Our target was the archaeal mRNA interferase RelE/StbE.

Here is the target sequence: MSYSLFISSECKKEIKKLTRKNVQLENILEKKIKDILENPTRFKPLRNELAGHYRVHIMTSFVLIFTVDLEERTVSLVHFSHHDDAYKR

And here is the minibinder we started from: PDEQFESALLEFNDLLDSGASIDALVRFFRRAVRRYRAAGLMTPESREELVRGAAFRVELHNDEEEAARFRERAEAYLREQ

Computed backbone of the complex, before any changes:
């Protein structure tokens, strides 16, 4: 049983910006998203202020933030940024 | 084999950046599939990878309705192959 994918408009812009002319990053990100959709609950959630939010690293330099709705079986991509920018909130 | 995949993705991204129509994107996808098959790289897994990778990129550059049309046509083509 697989999860549906939703990508926010803002996250789409972030992905396009960071993967422009970087096919390797784009491909690795797409494969990670596939892995997330197959079993999102195997990932460790972030601390309590962001209940249901998850963080994964992509190529050590990038961070993907997503949420999981177990009832609707939906993974929502919220944020994709360079590691340094993710710490600046 | 990874180099052929990456080269095809680079060309596809250039086409997307140029604002190509869904028809043009589908024609490119069909050509990429034929090249992949001729190189002996087509497996059930690589078929899915090609569709998934192309559809992901189309979704990033187009609205949901246009991306859905691309995915439907790409999947239909692969079923015919």
């Amino acid at each position: 049983m697989s999860y549906s994918l939703f990508i926010s408009s803002e996250c789409k812009k972030e992905i396009k910006k960071l993967t422009r002319k970087n096919v390797q990053l784009e491909n690795i990100l797409e494969k990670k998203i596939k892995d997330i959709l197959e079993n999102p609950t195997r990932f460790k959630p972030l601390r309590n202020e962001l209940a249901g939010h998850y963080r994964v690293h992509i190529m050590t330099s990038f961070v993907l933030i997503f949420t999981v709705d177990l009832e609707e079986r939906t993974v929502s991509l919220v944020h994709f940024s360079h590691h340094d920018d993710a710490y600046k909130r | 084999p990874d180099e052929q995949f990456e080269s095809a993705l680079l060309e596809f991204n250039d086409l997307l950046d140029s604002g190509a129509s869904i028809d043009a994107l589908v024609r490119f996808f069909r050509r990429a599939v034929r090249r992949y098959r001729a190189a002996g790289l087509m497996t059930p897994e690589s078929r899915e990878e090609l569709v998934r990778g192309a559809a992901f990129r189309v979704e990033l550059h187009n609205d949901e309705e246009e991306a859905a049309r691309f995915r439907e046509r790409a999947e239909a083509y692969l079923r015919e192959q």

Every structure and outcome you will see was computed, not measured, and real binding may differ.

## Step 1: Phe56→Trp + Arg57→Lys

We began with two neighbors on the binder's third helix. Phe56 rested against the target's Glu30 and Ile33, while Arg57 formed a salt bridge with its Glu26.

The binder bearing Phe56→Trp + Arg57→Lys was predicted to engage the target far less tightly than the starting design, which remained the best design so far. No reliable bound structure emerged. The larger ring or the shorter cation could have been responsible, or both.

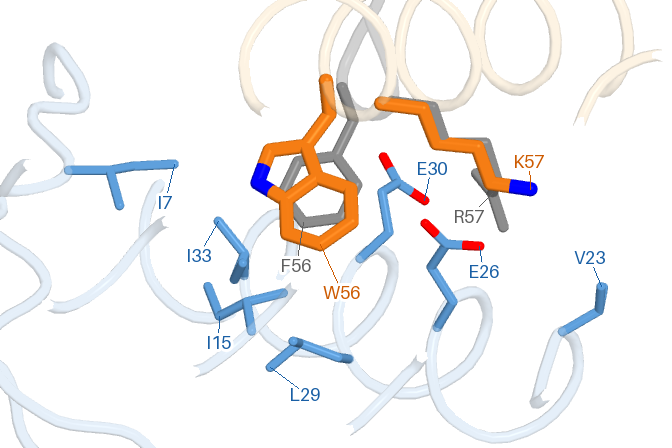
Phe56→Trp + Arg57→Lys overlaid on the earlier pose, with old side chains gray, new ones orange, and target residues, including Glu26, Glu30 and Ile33, blue. The close-ups each come from a single predicted structure, whose polar contacts are dashed; a bond that most other predictions lack is treated as absent in the text.

## Step 2: Leu10→His + Leu60→Lys

Next came two binder leucines. Leu10, on the first helix, touched the target's Val23, and Leu60, on the third, lay among its Lys12, Ile15 and Lys16.

The pair greatly weakened predicted binding and was dropped. The binder's placement became uncertain. A new lysine between two target lysines would plausibly be repelled, although neither mutation was tried alone.

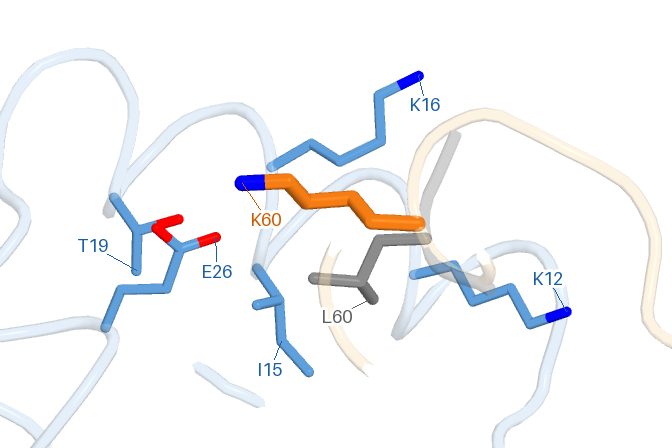
Leu60→Lys overlaid on the earlier pose, near the target's Lys12, Ile15 and Lys16.

## Step 3: Glu6→Gln

The binder's Glu6, on the first helix, leaned against the target's Val23. Under Glu6→Gln, the computed affinity hardly moved, and we kept the glutamate. Glutamine made the same contact, which suggests that it depended on the side chain's carbon atoms and had little need of the charge.

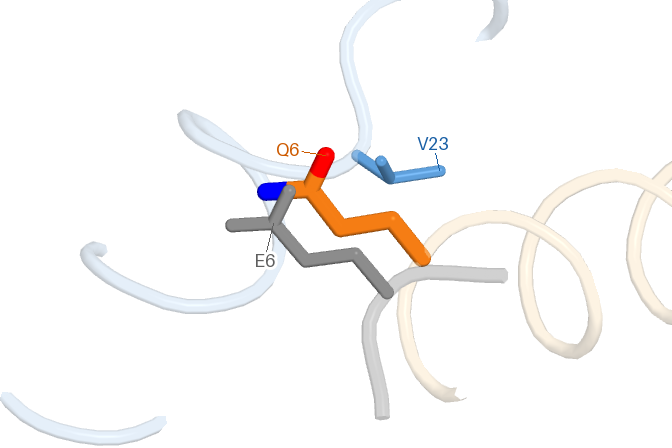
Glu6→Gln beside the target's Val23.

## Step 4: Leu10→Asp

Here the binder's Leu10, another neighbor of the target's Val23, became a small acid. Against the best design so far, the computed outcome was essentially flat, so leucine stayed. Aspartate only grazed Val23, so this particular hydrophobic contact apparently contributed little.

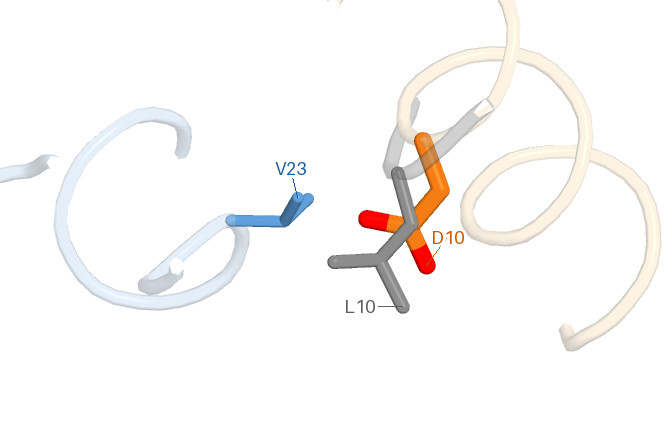
Leu10→Asp next to the target's Val23.

## Step 5: Arg57→Ser

Now consider the binder's Arg57 alone, which lay along the target's Glu26 and paired with its charge. Arg57→Ser strongly disfavored binding in the prediction and was set aside. There was no dependable complex to inspect, but serine has neither the reach nor the charge for that salt bridge, a likely reason for the loss.

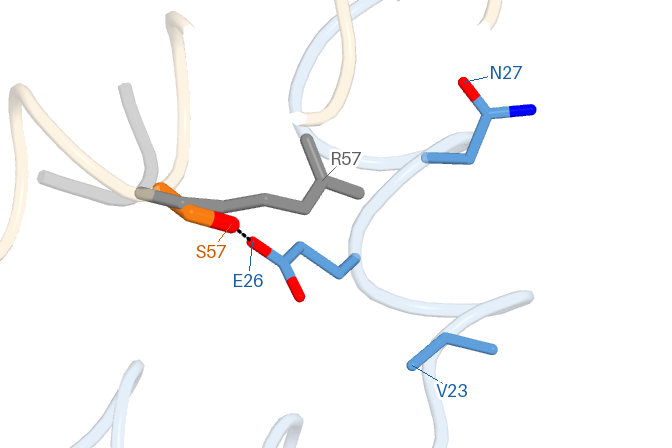
Arg57→Ser with the target's Val23, Glu26 and Asn27.

## Step 6: Phe5→Leu + Arg52→Asp

On the binder's first helix, Phe5 just brushed the target's Asn27. On the third, Arg52 formed a salt bridge with the target's Glu30 and lay against its Lys34.

The binder bearing both mutations was expected to hold the target far less tightly, and we kept neither. It found no well-defined position. Putting an acid opposite Glu30 probably turned attraction into repulsion, though losing the phenyl ring may also have mattered.

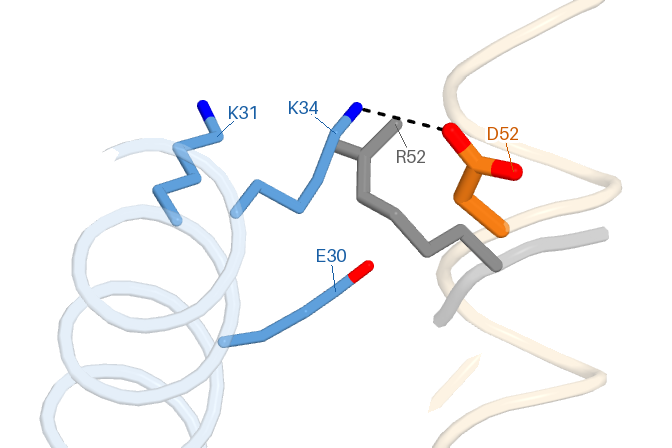
Arg52→Asp facing the target's Glu30, Lys31 and Lys34.

## Step 7: Leu60→Met

The binder's Leu60 sat against the target's Ile15, flanked by its Lys12 and Lys16. Leu60→Met sharply weakened predicted binding, so leucine remained. The complex could not be modelled with confidence. Since methionine is also hydrophobic, I would infer that the compact, branched shape of leucine mattered here.

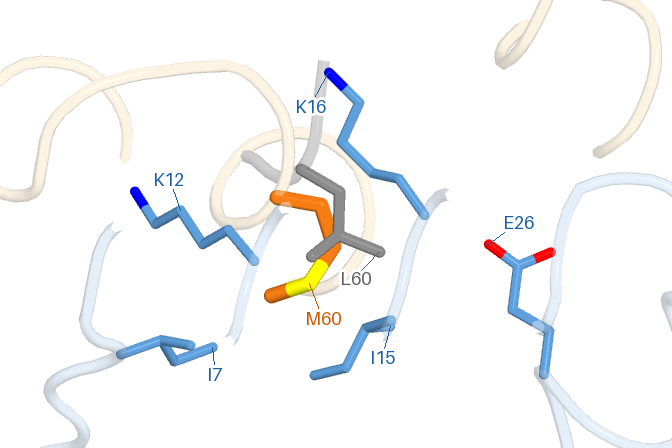
Leu60→Met among the target's Lys12, Ile15 and Lys16.

## Step 8: Arg57→Gly

This mutation removed the side chain of the binder's Arg57, the partner of the target's Glu26. Under Arg57→Gly, the computed affinity moved steeply downward, and arginine was retained. No trustworthy arrangement appeared. As with serine, the salt bridge was impossible, and glycine may also have loosened the helix.

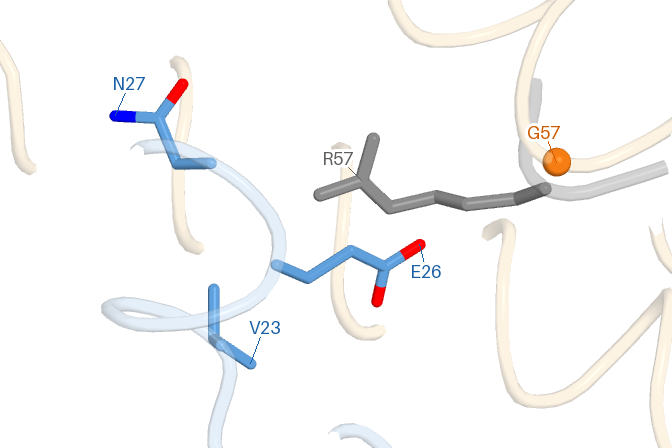
Arg57→Gly near the target's Val23, Glu26 and Asn27.

## Step 9: Phe56→Tyr + His61→Tyr

Two tyrosines went into the binder's third helix, where Phe56 contacted the target's Glu30 and Ile33, and His61 its Lys16. Compared with the best design so far, the computed outcome was strongly negative, and the pair was discarded. The binding geometry was unresolved, and this step alone could not tell us which tyrosine was responsible.

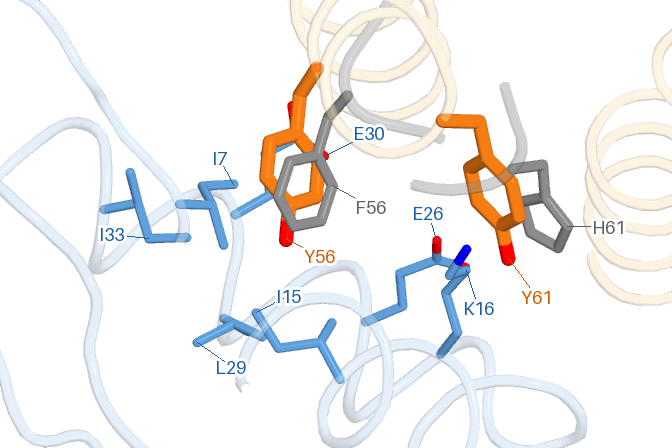
Phe56→Tyr + His61→Tyr with target residues including Lys16, Glu30 and Ile33.

## Step 10: Phe56→Tyr

This time the only change was a hydroxyl on the binder's Phe56, the ring beside the target's Glu30 and Ile33. Phe56→Tyr heavily disfavored predicted binding and was not kept.

Again the binder had no settled placement. This mutation was therefore enough to account for the previous result. Perhaps the hydroxyl had no room, or no hydrogen-bond partner, among the target's hydrophobic side chains.

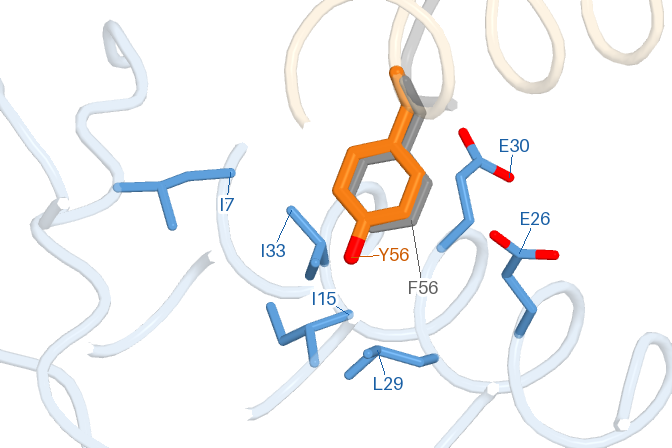
Phe56→Tyr overlaid on the earlier pose, by the target's Ile15, Leu29, Glu30 and Ile33.

## Step 11: Leu9→Asp

Back on the binder's first helix, Leu9 also met the target's Val23. The binder bearing Leu9→Asp was predicted to engage far less tightly, so we stayed with leucine.

No reliable complex was obtained. Recall that aspartate had been tolerated one position along. Position 9 may have been more buried, making it costly to strip water from a charged group there.

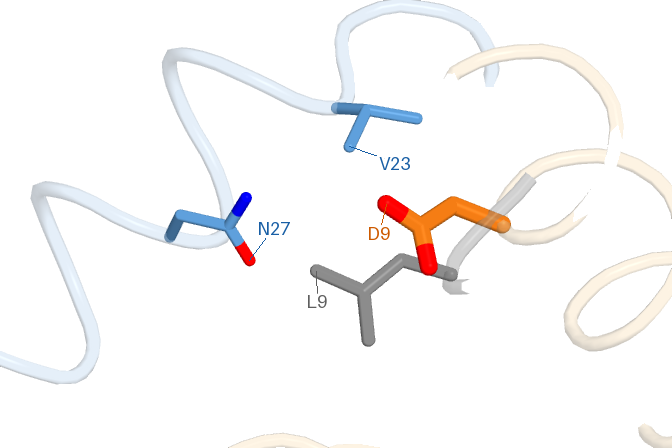
Leu9→Asp beside the target's Val23 and Asn27.

## Step 12: Arg52→Gln

The binder's Arg52, which bridged to the target's Glu30 and touched its Lys34, now became a neutral amide. Arg52→Gln greatly weakened computed binding and was dropped. The bound structure was uncertain, but glutamine can offer hydrogen bonds, so the missing ingredient was probably arginine's charge or length.

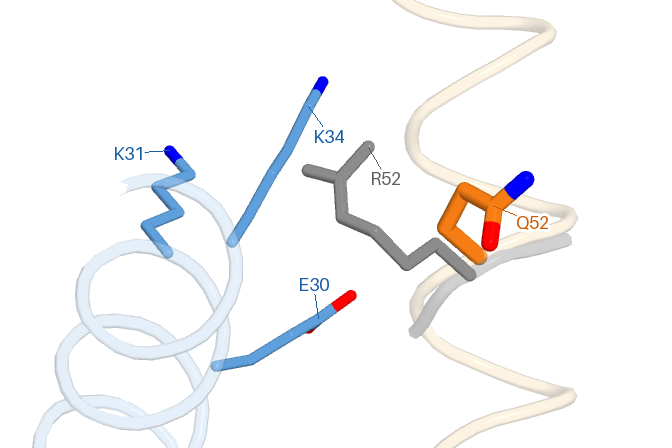
Arg52→Gln opposite the target's Glu30, Lys31 and Lys34.

## Step 13: Phe56→Val + His61→Asp

We returned to the binder's Phe56, against the target's Glu30 and Ile33, and the binder's His61, against the target's Lys16. Under this pair, predicted affinity fell a long way, and neither mutation survived.

The binder could not be placed reliably. Valine may have left the ring's space unfilled, but I cannot separate that from the aspartate's effect.

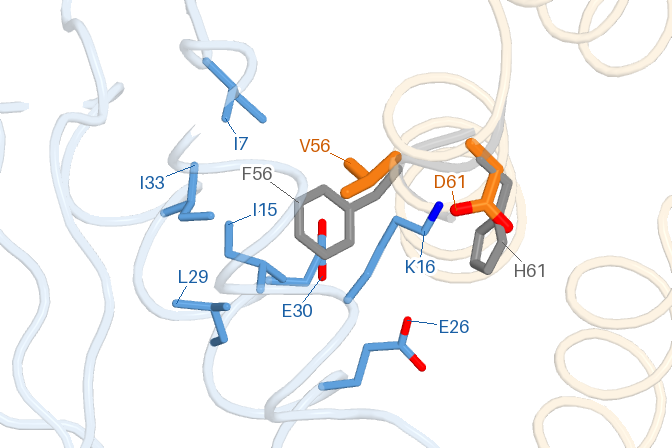
Phe56→Val + His61→Asp overlaid on the earlier pose, with the target's Lys16, Glu30 and Ile33.

## Step 14: Gln4→Leu

Gln4, early in the binder's first helix, had no lasting contact with the target. For Gln4→Leu, the computed outcome was about level with the best design so far, which stayed unchanged. Leucine found no steady partner either, presumably because this position lay outside the interface.

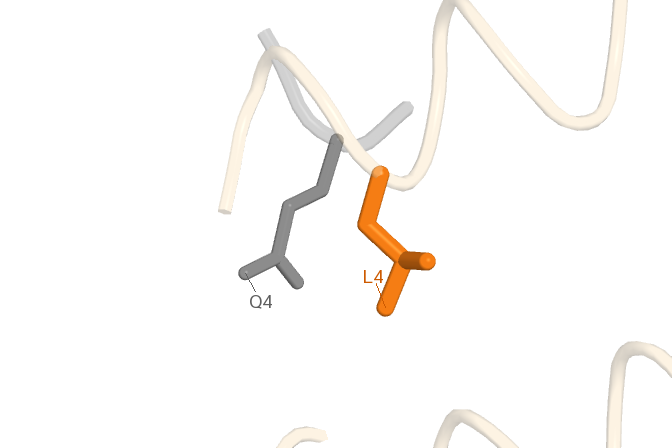
Gln4→Leu, with no target residue close enough to be drawn.

## Step 15: Glu6→Ala + Phe56→Tyr

This pair shortened the binder's Glu6, beside the target's Val23, and added a hydroxyl to the binder's Phe56, beside the target's Glu30 and Ile33. Together they strongly disfavored modelled binding and were rejected. No clear binding mode emerged. Tyrosine had done as much alone, so we learned only that alanine did not rescue it.

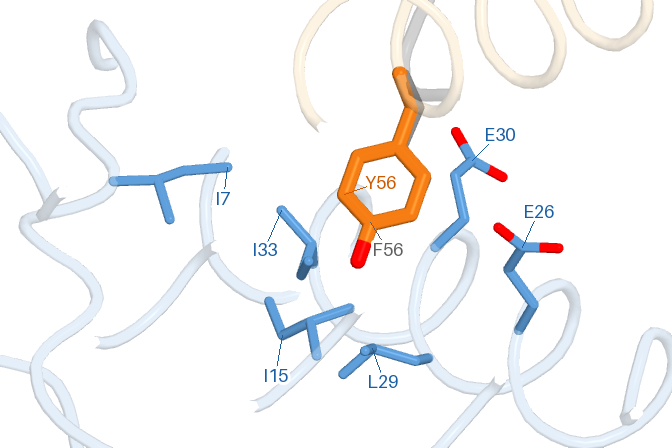
Phe56→Tyr overlaid on the earlier pose, near the target's Leu29, Glu30 and Ile33.

## Step 16: Phe56→Leu

Here an aliphatic side chain replaced the binder's ring against the target's Glu30 and Ile33. The binder bearing Phe56→Leu was expected to grip far less tightly, and phenylalanine stayed.

Its position on the target was again uncertain. With both leucine and tyrosine failing alone, the site seemed to need a flat, nonpolar ring of just this size.

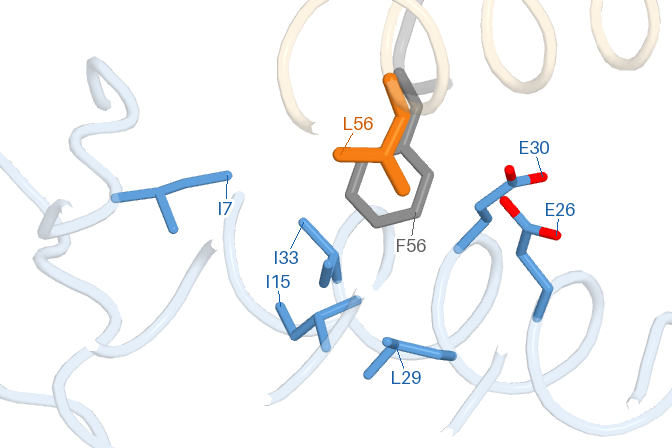
Phe56→Leu among the target's Ile15, Leu29, Glu30 and Ile33.

## Step 17: His61→Ser

His61, at the end of the binder's third helix, rested on the target's Lys16. His61→Ser improved predicted binding, and this variant became the best design so far.

Serine scarcely reached Lys16, and the new contacts appeared on the binder's first helix. Its Leu10 met the target's Lys21, its Asn13 hydrogen-bonded to the backbone of the target's Arg20, and its Asp17 lay against that same arginine. A smaller residue at position 61 may have let the whole binder settle differently.

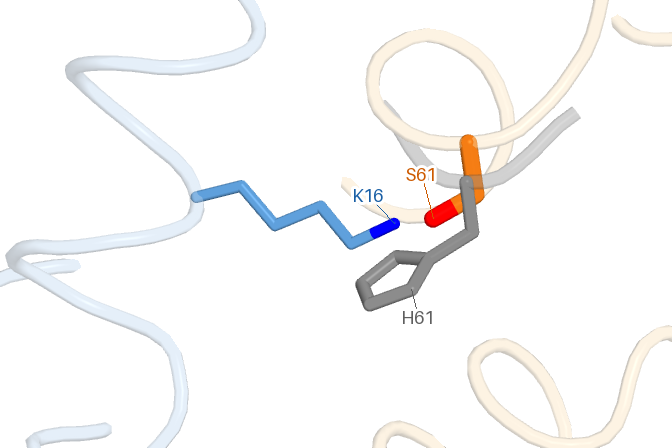
His61→Ser beside the target's Lys16.

## Step 18: Asp2→Val + Gly53→Leu

With Ser61 in place, hydrophobic side chains replaced the binder's Asp2, on the first helix, and Gly53, on the third. Neither original residue had touched the target consistently. Under the pair, computed affinity moved upward, and both mutations were carried forward.

Val2 now contacted the target's Val23 and Asn27, and Leu53 its Glu26 and Asn27. The binder's Asp14 gained a salt bridge to the target's Arg20, and the binder's Arg52 a hydrogen bond to Asn27. Meanwhile the binder's Leu10 traded Val23 for Arg20, and its Asn13 lost the hydrogen bonds to the target's Glu26 and Arg20 backbone. Added packing probably outweighed those losses, though neither mutation can take the credit alone.

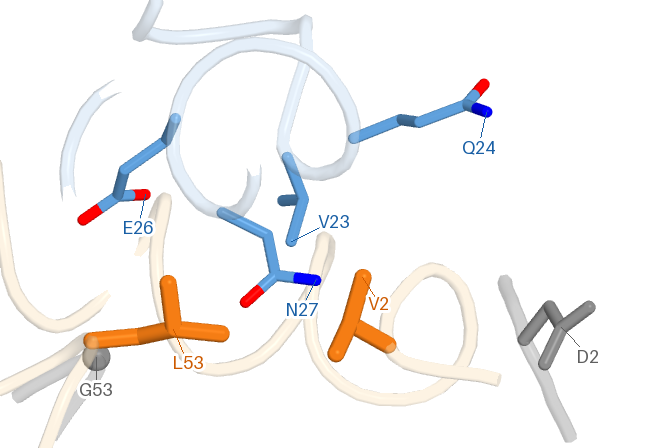
Asp2→Val + Gly53→Leu, with the old binder overlaid on the new pose, near the target's Val23, Glu26 and Asn27.

## Step 19: Glu64→Asp

Glu64, on the binder's fourth helix, had no steady partner on the target, and this mutation shortened it by one carbon. Against the best design so far, the computed outcome was strongly negative, so glutamate stayed.

Aspartate only brushed the target's Lys12. Farther away, the binder's Val2 left the target's Val23, and the binder's Leu10 and Asp14 let go of the target's Arg20. Leu10 returned to Val23, and the binder's Asn13 recovered its hydrogen bonds. The binder may have shifted, but these contacts do not really explain so large a loss.

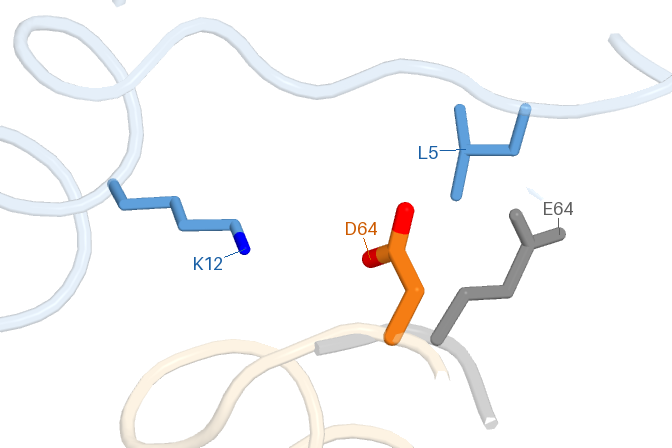
Glu64→Asp with the target's Leu5 and Lys12.

## What this target wanted

The best design overall carried Asp2→Val + Gly53→Leu + His61→Ser. It was predicted to bind far better than the starting design, with a confidently modelled interface.

Here is its sequence: PVEQFESALLEFNDLLDSGASIDALVRFFRRAVRRYRAAGLMTPESREELVRLAAFRVELSNDEEEAARFRERAEAYLREQ

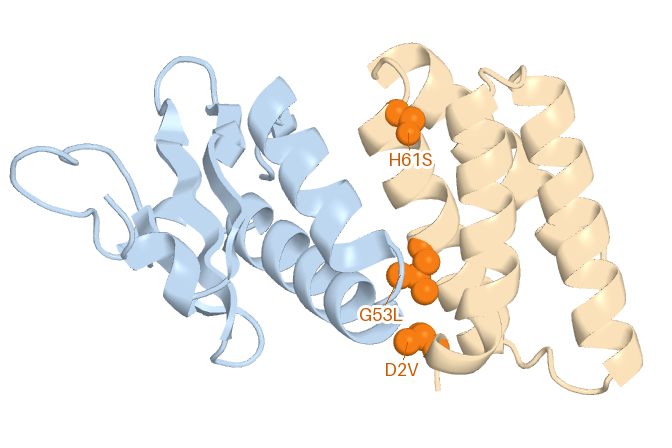
The whole final complex, with the target pale blue, the binder pale orange, and the side chains changed from the start as orange spheres.

So what should you take away? On the binder's third helix, the predictions favored closely fitted hydrophobic residues flanked by arginines. Phe56 sat against the target's Ile15, Leu29 and Ile33, as well as its Glu26 and Glu30, and Leu60 against its Lys12, Ile15 and Lys16. The binder's Arg52 and Arg57 formed salt bridges with Glu30 and Glu26, respectively. A small serine was preferred to histidine at position 61, and leucine at 53 was favored together with valine at 2.

On the binder's first helix, the predictions favored a hydrophobic Leu9 against the target's Val23, and the best design paired its Asp14 and Asp17 with the target's Arg20, although those acids were never varied. Binder positions 4, 6 and 10 each tolerated a substitution in the starting design.

As for what to avoid, the predictions argued against reshaping the binder's Phe56 or Leu60, giving up either of those two arginines, placing an acid at position 9, or, for less clear reasons, shortening Glu64. At this interface, even a conservative substitution could carry a large predicted cost.